Side-chain changes in a minibinder against a Lactobacillaceae sirtuin-type protein

The starting design was a 67-residue minibinder with two helices and two strands: MKKHTEEEIDEIVKFNLELAKNDGMDGILIYPFFDSIDQVDIIPKGLTHEELKKHFKKRKEQIKKWI

Its target was a deacetylase sirtuin-type domain-containing protein from Lactobacillaceae, possibly a single domain of it: MTNKAAKIAKQWLDDADAILVTASNVLSISEGLNLFANDKKLKEVLGDLVDKYHLPNFLTAFVFKYPNQLDYWRMVARVVEYYGNNYEISNYMQDIKKIIGNKSYFVWTSNIDHHFALAGLTNLFEIEGNWFEGVCSNHPAEHGVHYLASKLHEIYEKDQAGTLTEADIPKCDECGAPLALNMAGEDFQINQKQVQAFQDFIQKYEDKKWLYNFSC

In silico complex, binder last:
Amino acid sequence: MTNKAAKIAKQWLDDADAILVTASNVLSISEGLNLFANDKKLKEVLGDLVDKYHLPNFLTAFVFKYPNQLDYWRMVARVVEYYGNNYEISNYMQDIKKIIGNKSYFVWTSNIDHHFALAGLTNLFEIEGNWFEGVCSNHPAEHGVHYLASKLHEIYEKDQAGTLTEADIPKCDECGAPLALNMAGEDFQINQKQVQAFQDFIQKYEDKKWLYNFSC
Amino acid sequence: MKKHTEEEIDEIVKFNLELAKNDGMDGILIYPFFDSIDQVDIIPKGLTHEELKKHFKKRKEQIKKWI
Repeated sequence: MTNKAAKIAKQWLDDADAILVTASNVLSISEGLNLFANDKKLKEVLGDLVDKYHLPNFLTAFVFKYPNQLDYWRMVARVVEYYGNNYEISNYMQDIKKIIGNKSYFVWTSNIDHHFALAGLTNLFEIEGNWFEGVCSNHPAEHGVHYLASKLHEIYEKDQAGTLTEADIPKCDECGAPLALNMAGEDFQINQKQVQAFQDFIQKYEDKKWLYNFSC
Repeated sequence: MKKHTEEEIDEIVKFNLELAKNDGMDGILIYPFFDSIDQVDIIPKGLTHEELKKHFKKRKEQIKKWI
């Protein structure tokens, strides 16, 4: 049985010059990362920190006011190692890449896990930042963005070995202040290069018609 | 010249609702954004027609902030 809507959707996809991927928390959950869940994965990833601080989920773990920087960075490193550095491209992400094919594309996402970039989709606007980036806690706008993937892996290894010290805490290259993760919140700095690249993509393909509105 | 009729949009909404129901899994939705751009959106499974309409309205508002 041929579905009329399926024929229309296929025709629109075949005729399009470009793909805009939009994603939020549902994709992360489908890939096995649920920031709101209190399940066995939370304890598996965060271990003793769950019990020490009574952490109910990953979201709370990131906003909790830790009494010391070491436990904060132990938390960050454990989460980012499991879901970031060890990310394997999911079937959902592979399907998105197949839909894109060879077309021009852009990704607009509120997800902070950096999975689109790790999957090789680097035309990307992360509207709420990502957990691989840090900014200066004293001068977040002025001192630049630090990419933390290798540093967080190093912190993870030292945490597991019991050798992590205050000297290992990620620090600003400009002034020595502790870094903060560049995710939506107090110190967040929107990536202006990503904003500009997204706007350039839209302008390149825009014909000023807003055809695709399901409002009543 | 018009690109899309009300009937075509209604058919796309029906298609997306059917995809969201079929496998008990999160939906990948395809619908036009501009004449030249298709949008691929990842939505919760099991949305009603009304919830899907609210989702697209919210998504449109979020994206327009940056355009």

Every statement about binding here rests on a prediction, with structures and outcomes alike computed rather than measured.

In the starting model, binder residues S36 to I42, mostly in the second strand, ran alongside target residues D17 to T22 and hydrogen-bonded to them backbone to backbone. Binder I37 pointed toward target F201 and Y205, while binder V40 and I42 reached target I99 and I96, respectively. The binder's first helix lay against the target helix bearing I8 and W12, and its second helix covered target W108. Each design was made from the best one so far, called the template.

1. F33Y/Q39K/K60S ranked lower than the starting design. In the template, binder loop residue F33 rested against target L20 and W210, strand residue Q39 hydrogen-bonded to target T22, and helical K60 only grazed the target. The variant could not be placed reliably, so the effects of the added hydroxyl and the altered charges could not be separated.

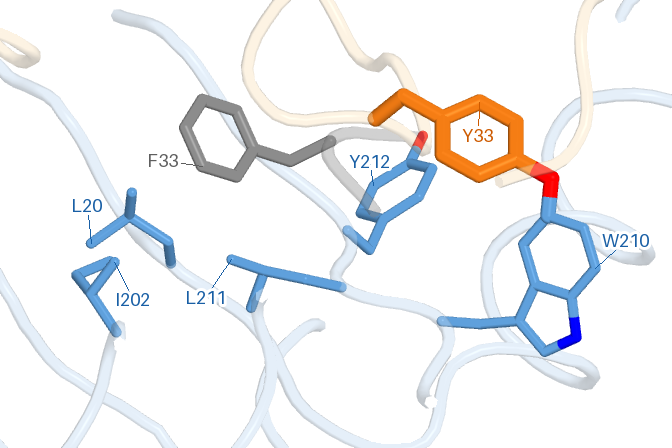
F33Y is shown near target L20, I202 and W210, with the old side chain gray, the new one orange and target residues blue. The close-ups each come from a single predicted structure, whose polar contacts are dashed; a bond that most other predictions lack is treated as absent in the text.

2. V40Y lowered predicted affinity. The valine, in the binder's second strand, had nestled among target I19, V21 and I99. No dependable pose emerged for the variant, but a tyrosine ring was probably too bulky for that hydrophobic space.

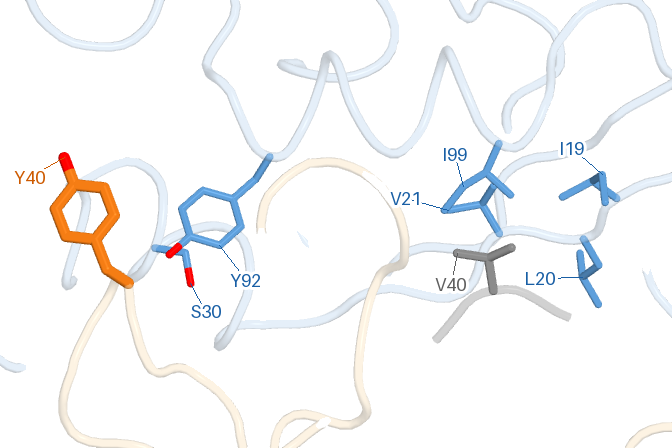
V40Y is overlaid on the template's pose, among target I19, V21, Y92 and I99.

3. P44I was strongly disfavored by the calculation. The proline sat in the loop after the binder's second strand, against target V26, and the variant's placement was uncertain. Since isoleucine is also hydrophobic, proline's shape or its restraint of the backbone may have been what mattered.

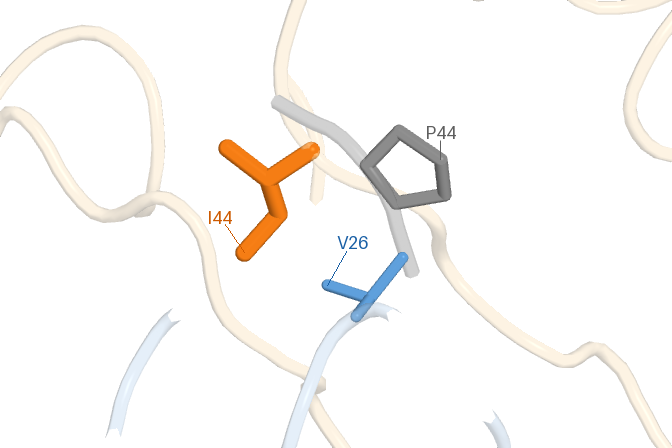
P44I is overlaid on the template's pose beside target V26.

4. K64F ranked far higher and became the template. The lysine, in the binder's second helix, had leaned on target W210, yet the phenylalanine found no lasting target partner. The pose shifted, bringing binder F15 onto target I8 and W12 and binder L19 onto target A5, while binder H4, E11 and I12 gave up some packing. The benefit therefore seemed indirect, perhaps arising from a better seating of the first helix.

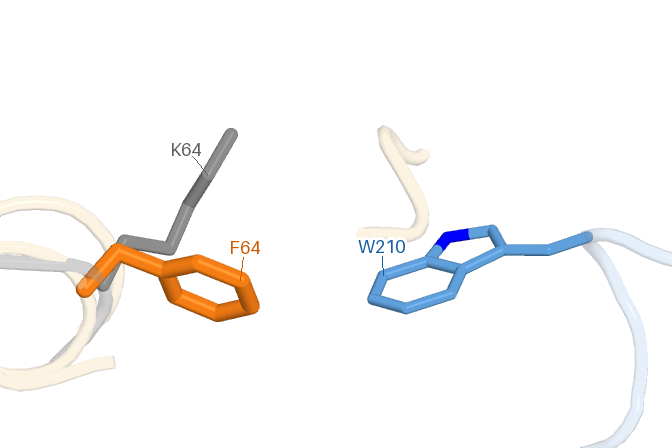
K64F is shown with target W210.

5. K2Y/I37Q/P44V was a much poorer predicted binder and had no reliable pose. Binder K2 had made no consistent contact, whereas I37 had sat among target A18, L20, F201 and Y205. A polar glutamine in that hydrophobic cluster was a plausible cost, as was losing the proline beside target V26, but this design isolated neither.

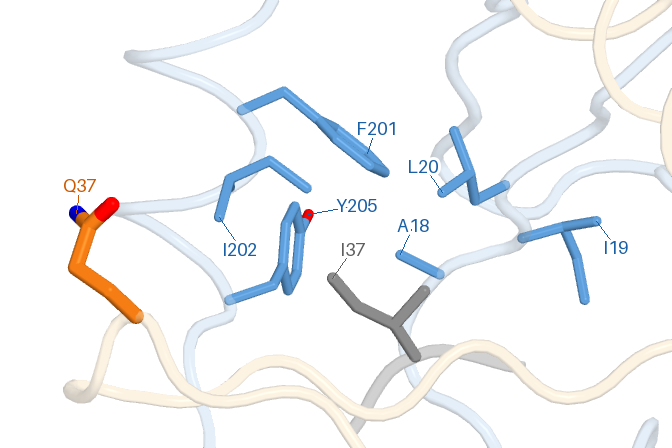
I37Q is overlaid on the template's pose, among target A18, L20, F201 and Y205.

6. With S36Y, predicted affinity fell. This binder loop position kept its backbone pairing with target D17 and A18, and the tyrosine reached target K208, but the hydrogen bond to the backbone of target Y205 disappeared. A small hydroxyl side chain apparently suited the entry to the strand better than a large ring.

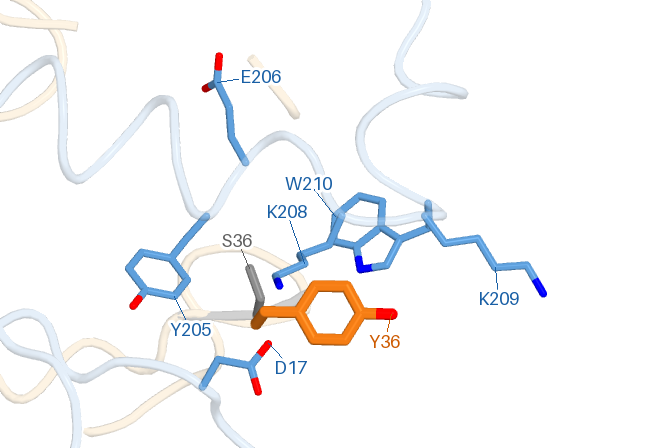
S36Y is shown with target D17, Y205 and K208.

7. M1E was computed to be very unfavorable. Neither residue at the binder's N-terminus held a steady contact with the target. The pose nevertheless moved: binder L19 left target A6 and A9, binder I67 left target F198, and binder I12 gained target W12. Local contacts did not explain why a terminal negative charge had this effect.

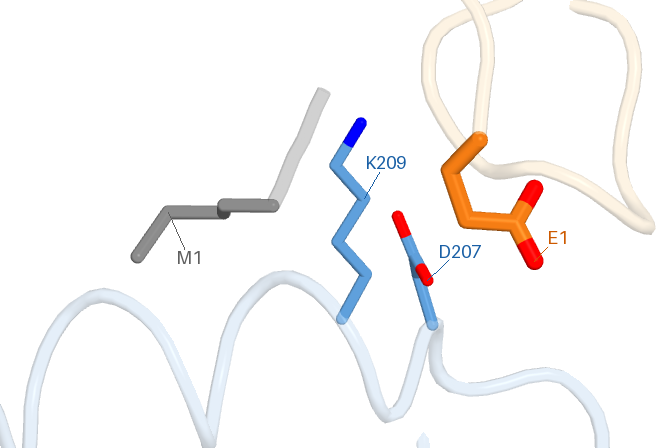
M1E is shown near target D207 and K209, with the old binder laid onto the new pose.

8. F15M/D23N/F34S was favored by the calculation and was carried forward as the template. In the binder's first helix, M15 kept target A5 and I8 but not A9 and W12. In its loops, N23 only brushed target N3 and A6, losing the aspartate's hydrogen bond to N3, and S34 gave up the phenylalanine's contacts with target I202, E206 and D207. Meanwhile binder E18 gained target A5, and binder F33 took over target I202. Repacking may have outweighed the losses, though no single mutation could be credited.

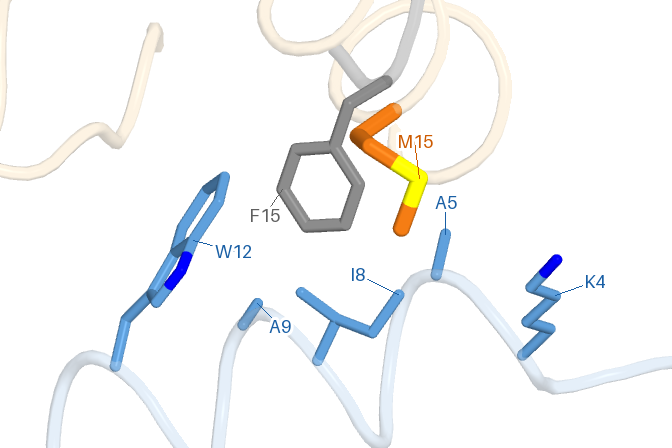
F15M is shown with target A5, I8, A9 and W12.

9. R59Q made predicted affinity fall sharply. From the binder's second helix, the arginine had hydrogen-bonded to target S24 and lain against target W108, whereas glutamine hardly reached target T22 and W108. Binder E18 also lost target A5. Arginine's long chain and flat, charged tip can cover an aromatic ring while donating a hydrogen bond, a combination the shorter amide probably could not supply.

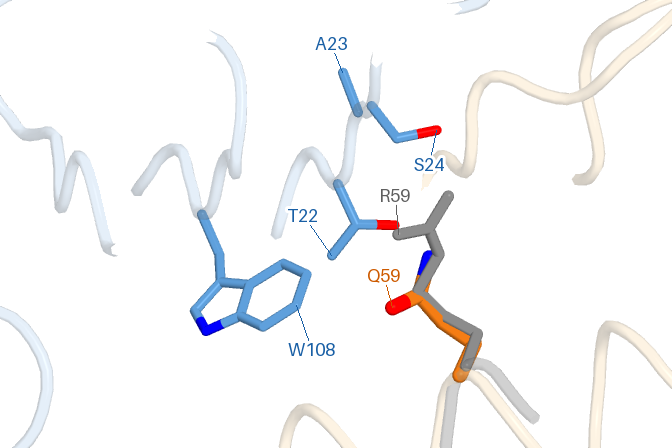
R59Q is shown with target T22, S24 and W108.

10. D35S left the ranking about the same and was not kept. The binder's loop aspartate had no regular partner, while serine hydrogen-bonded to target D207 and touched target W210. However, packing was lost between binder F33 and target I202, and between binder S36 and target D17. The gains and losses may have cancelled.

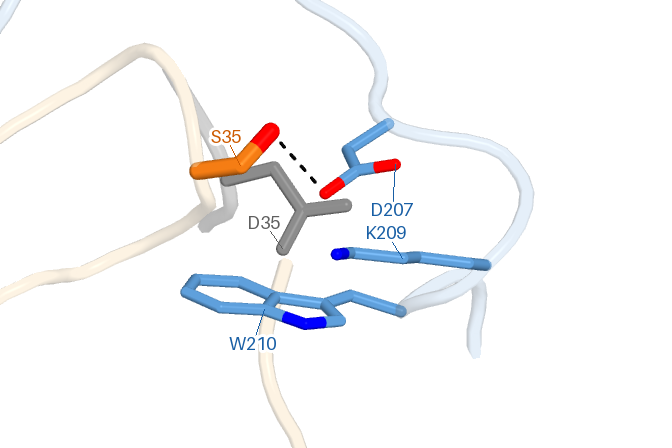
D35S is shown with target D207, K209 and W210.

11. G27N was computed to be roughly neutral, so the template stayed. The glycine, in a binder loop, had made a backbone hydrogen bond to target Y92, and asparagine rested against that tyrosine instead. This looked like an even trade.

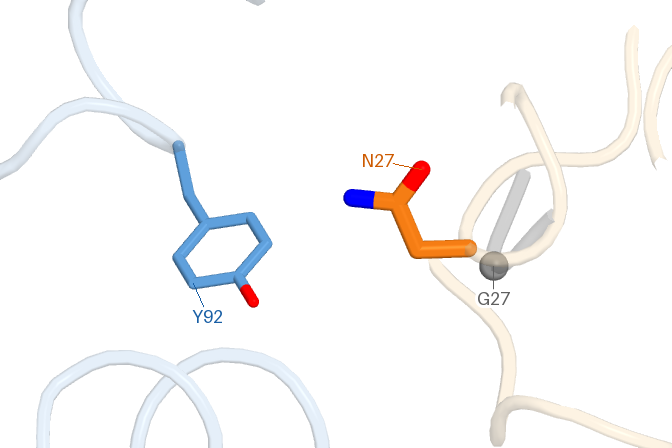
G27N is shown beside target Y92.

12. I28A ranked far lower. The isoleucine, in the binder's first strand, had only skimmed target Y92 and I99, and alanine made no stable contact. The pose changed, separating binder I37 from target I202 and binder V40 from target I99. So large a penalty for so light a contact suggested that the isoleucine helped to support the binder's own structure.

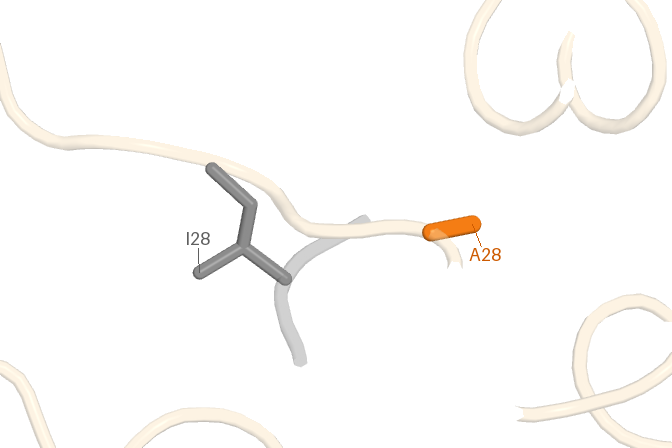
I28A is shown with the old binder laid onto the new pose and no target residue close enough to draw.

13. P44L gave a much poorer predicted binder. Leucine lost the loop's contact with target V26, and as the binder shifted, its M15 and E18 left target A5 and its S36 stopped packing against target D17. Together with P44I, this suggested that a larger, more flexible hydrophobic residue could not stand in for proline.

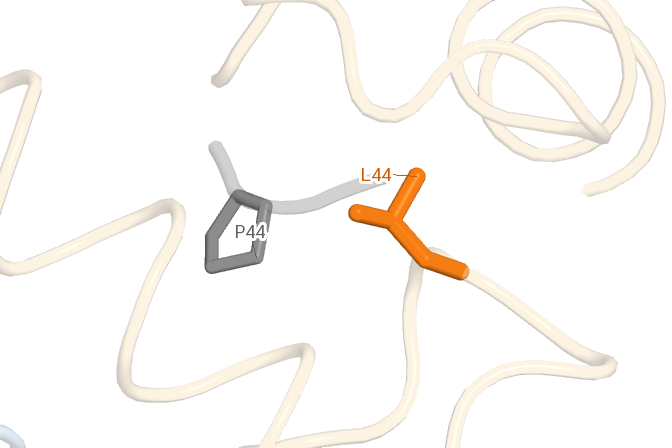
P44L is shown with the old binder laid onto the new pose and no target residue near enough to appear.

14. M1H/I28K/Q39K was heavily disfavored by the calculation, and no trustworthy pose was obtained. In the template, binder M1 lightly touched target E206, binder I28 lay at the edge of target Y92 and I99, and binder Q39 hydrogen-bonded to target T22. A charge at position 28 could have disturbed the support inferred from I28A, but the other mutations may also have contributed.

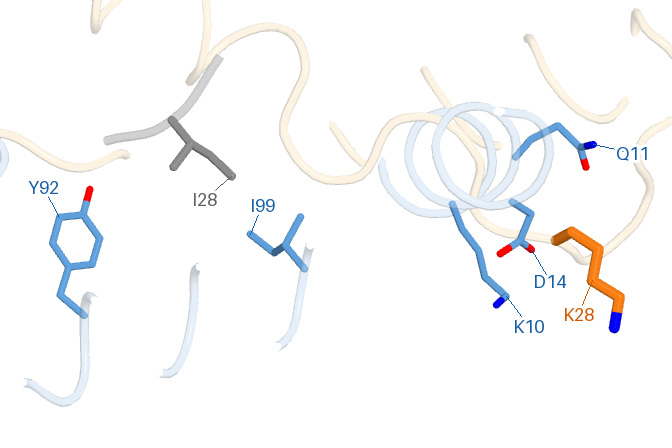
I28K is overlaid on the template's pose, near target D14, Y92 and I99.

15. For P32I/I42M/I43V, predicted affinity fell steeply. Binder position 32 still met target W12, and position 43 still grazed target V26. The clearest change was in the binder's second strand, where M42 kept the backbone bond to target T22 and contact with L27 but lost target A23, Y92 and I96. Binder I37 also lost target I202. Branched isoleucine may have filled the site better than methionine, although I42M was not tested alone.

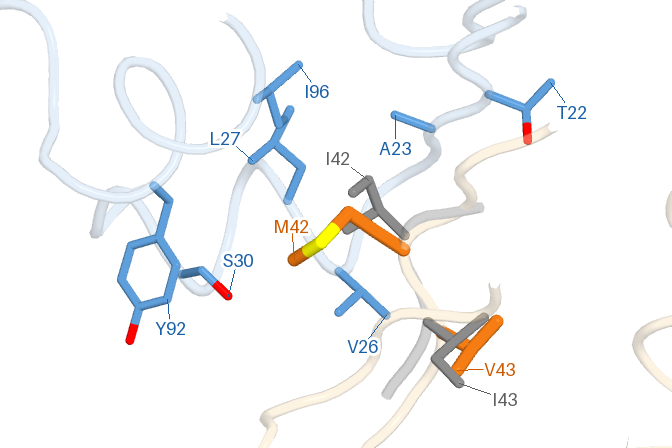
I42M and I43V are shown with target A23, V26, L27, Y92 and I96.

16. V40I ranked about level with the template and was not adopted. Isoleucine preserved the binder strand's backbone bonds to target L20 and T22 and its contact with target I99, and also reached target I19. Set beside V40Y, this suggested room for an extra carbon but not for a tyrosine ring.

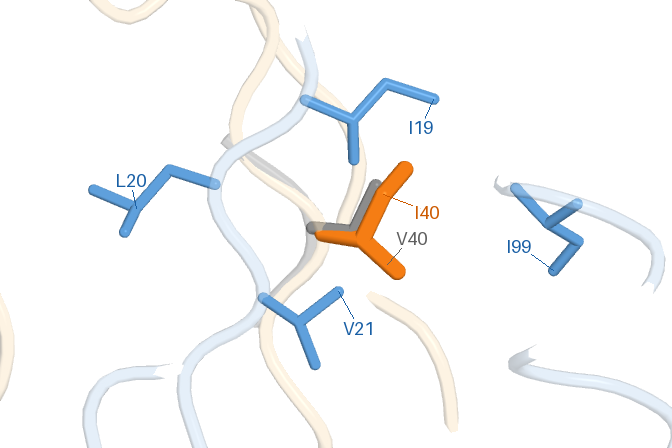
V40I is shown with target I19, L20, V21 and I99.

17. D38I raised predicted affinity and entered the template. The aspartate, in the binder's second strand, had touched target W12 and A16 and hydrogen-bonded to the backbone of target L13. Isoleucine gave up that bond but packed against all of these residues and kept the backbone pairing with target A18 and L20. Binder Q39 also gained target L20. A strand-favoring hydrophobic side chain likely suited this nonpolar patch better than a carboxylate, which is costly to remove from water.

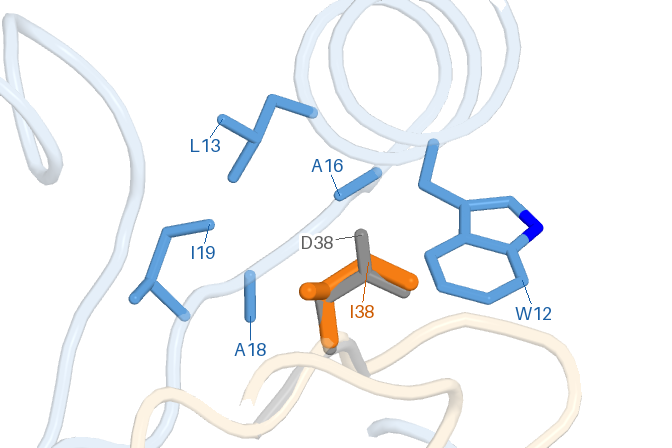
D38I is shown with target W12, L13 and A16.

The best design overall, F15M/D23N/F34S/D38I/K64F, ranked far higher than the start and had a confidently predicted interface: MKKHTEEEIDEIVKMNLELAKNNGMDGILIYPFSDSIIQVDIIPKGLTHEELKKHFKKRKEQIFKWI

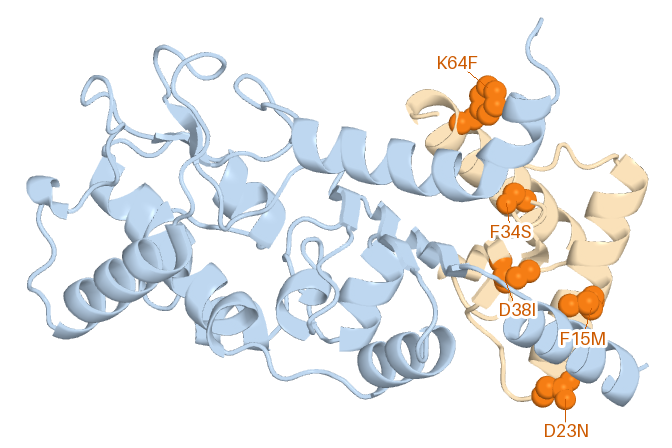
The final complex is shown with the target pale blue, the binder pale orange and the side chains that differ from the start as orange spheres.

For this target, the predictions favored a binder strand paired with target D17 to T22, carrying branched hydrophobic side chains: isoleucine at binder positions 37, 38 and 42, and valine or isoleucine at 40. The evidence at 37 and 42, like that for keeping binder Q39, came only from combined mutations. A small serine at 36 and a proline at 44 were preferred at the strand's ends. On the flanks, binder M15 and L19 covered the target helix from A5 to W12, binder R59 spanned target S24 and W108, and binder W66 and I67 supplied hydrophobic bulk around target F198.

The calculation disfavored tyrosine at binder position 36 or 40, glutamine at 59, and the replacements tried for P44. It also favored M1, I28 and F64 in the binder despite their having little direct contact with the target, so positions at the edge of this interface should not be assumed free to change.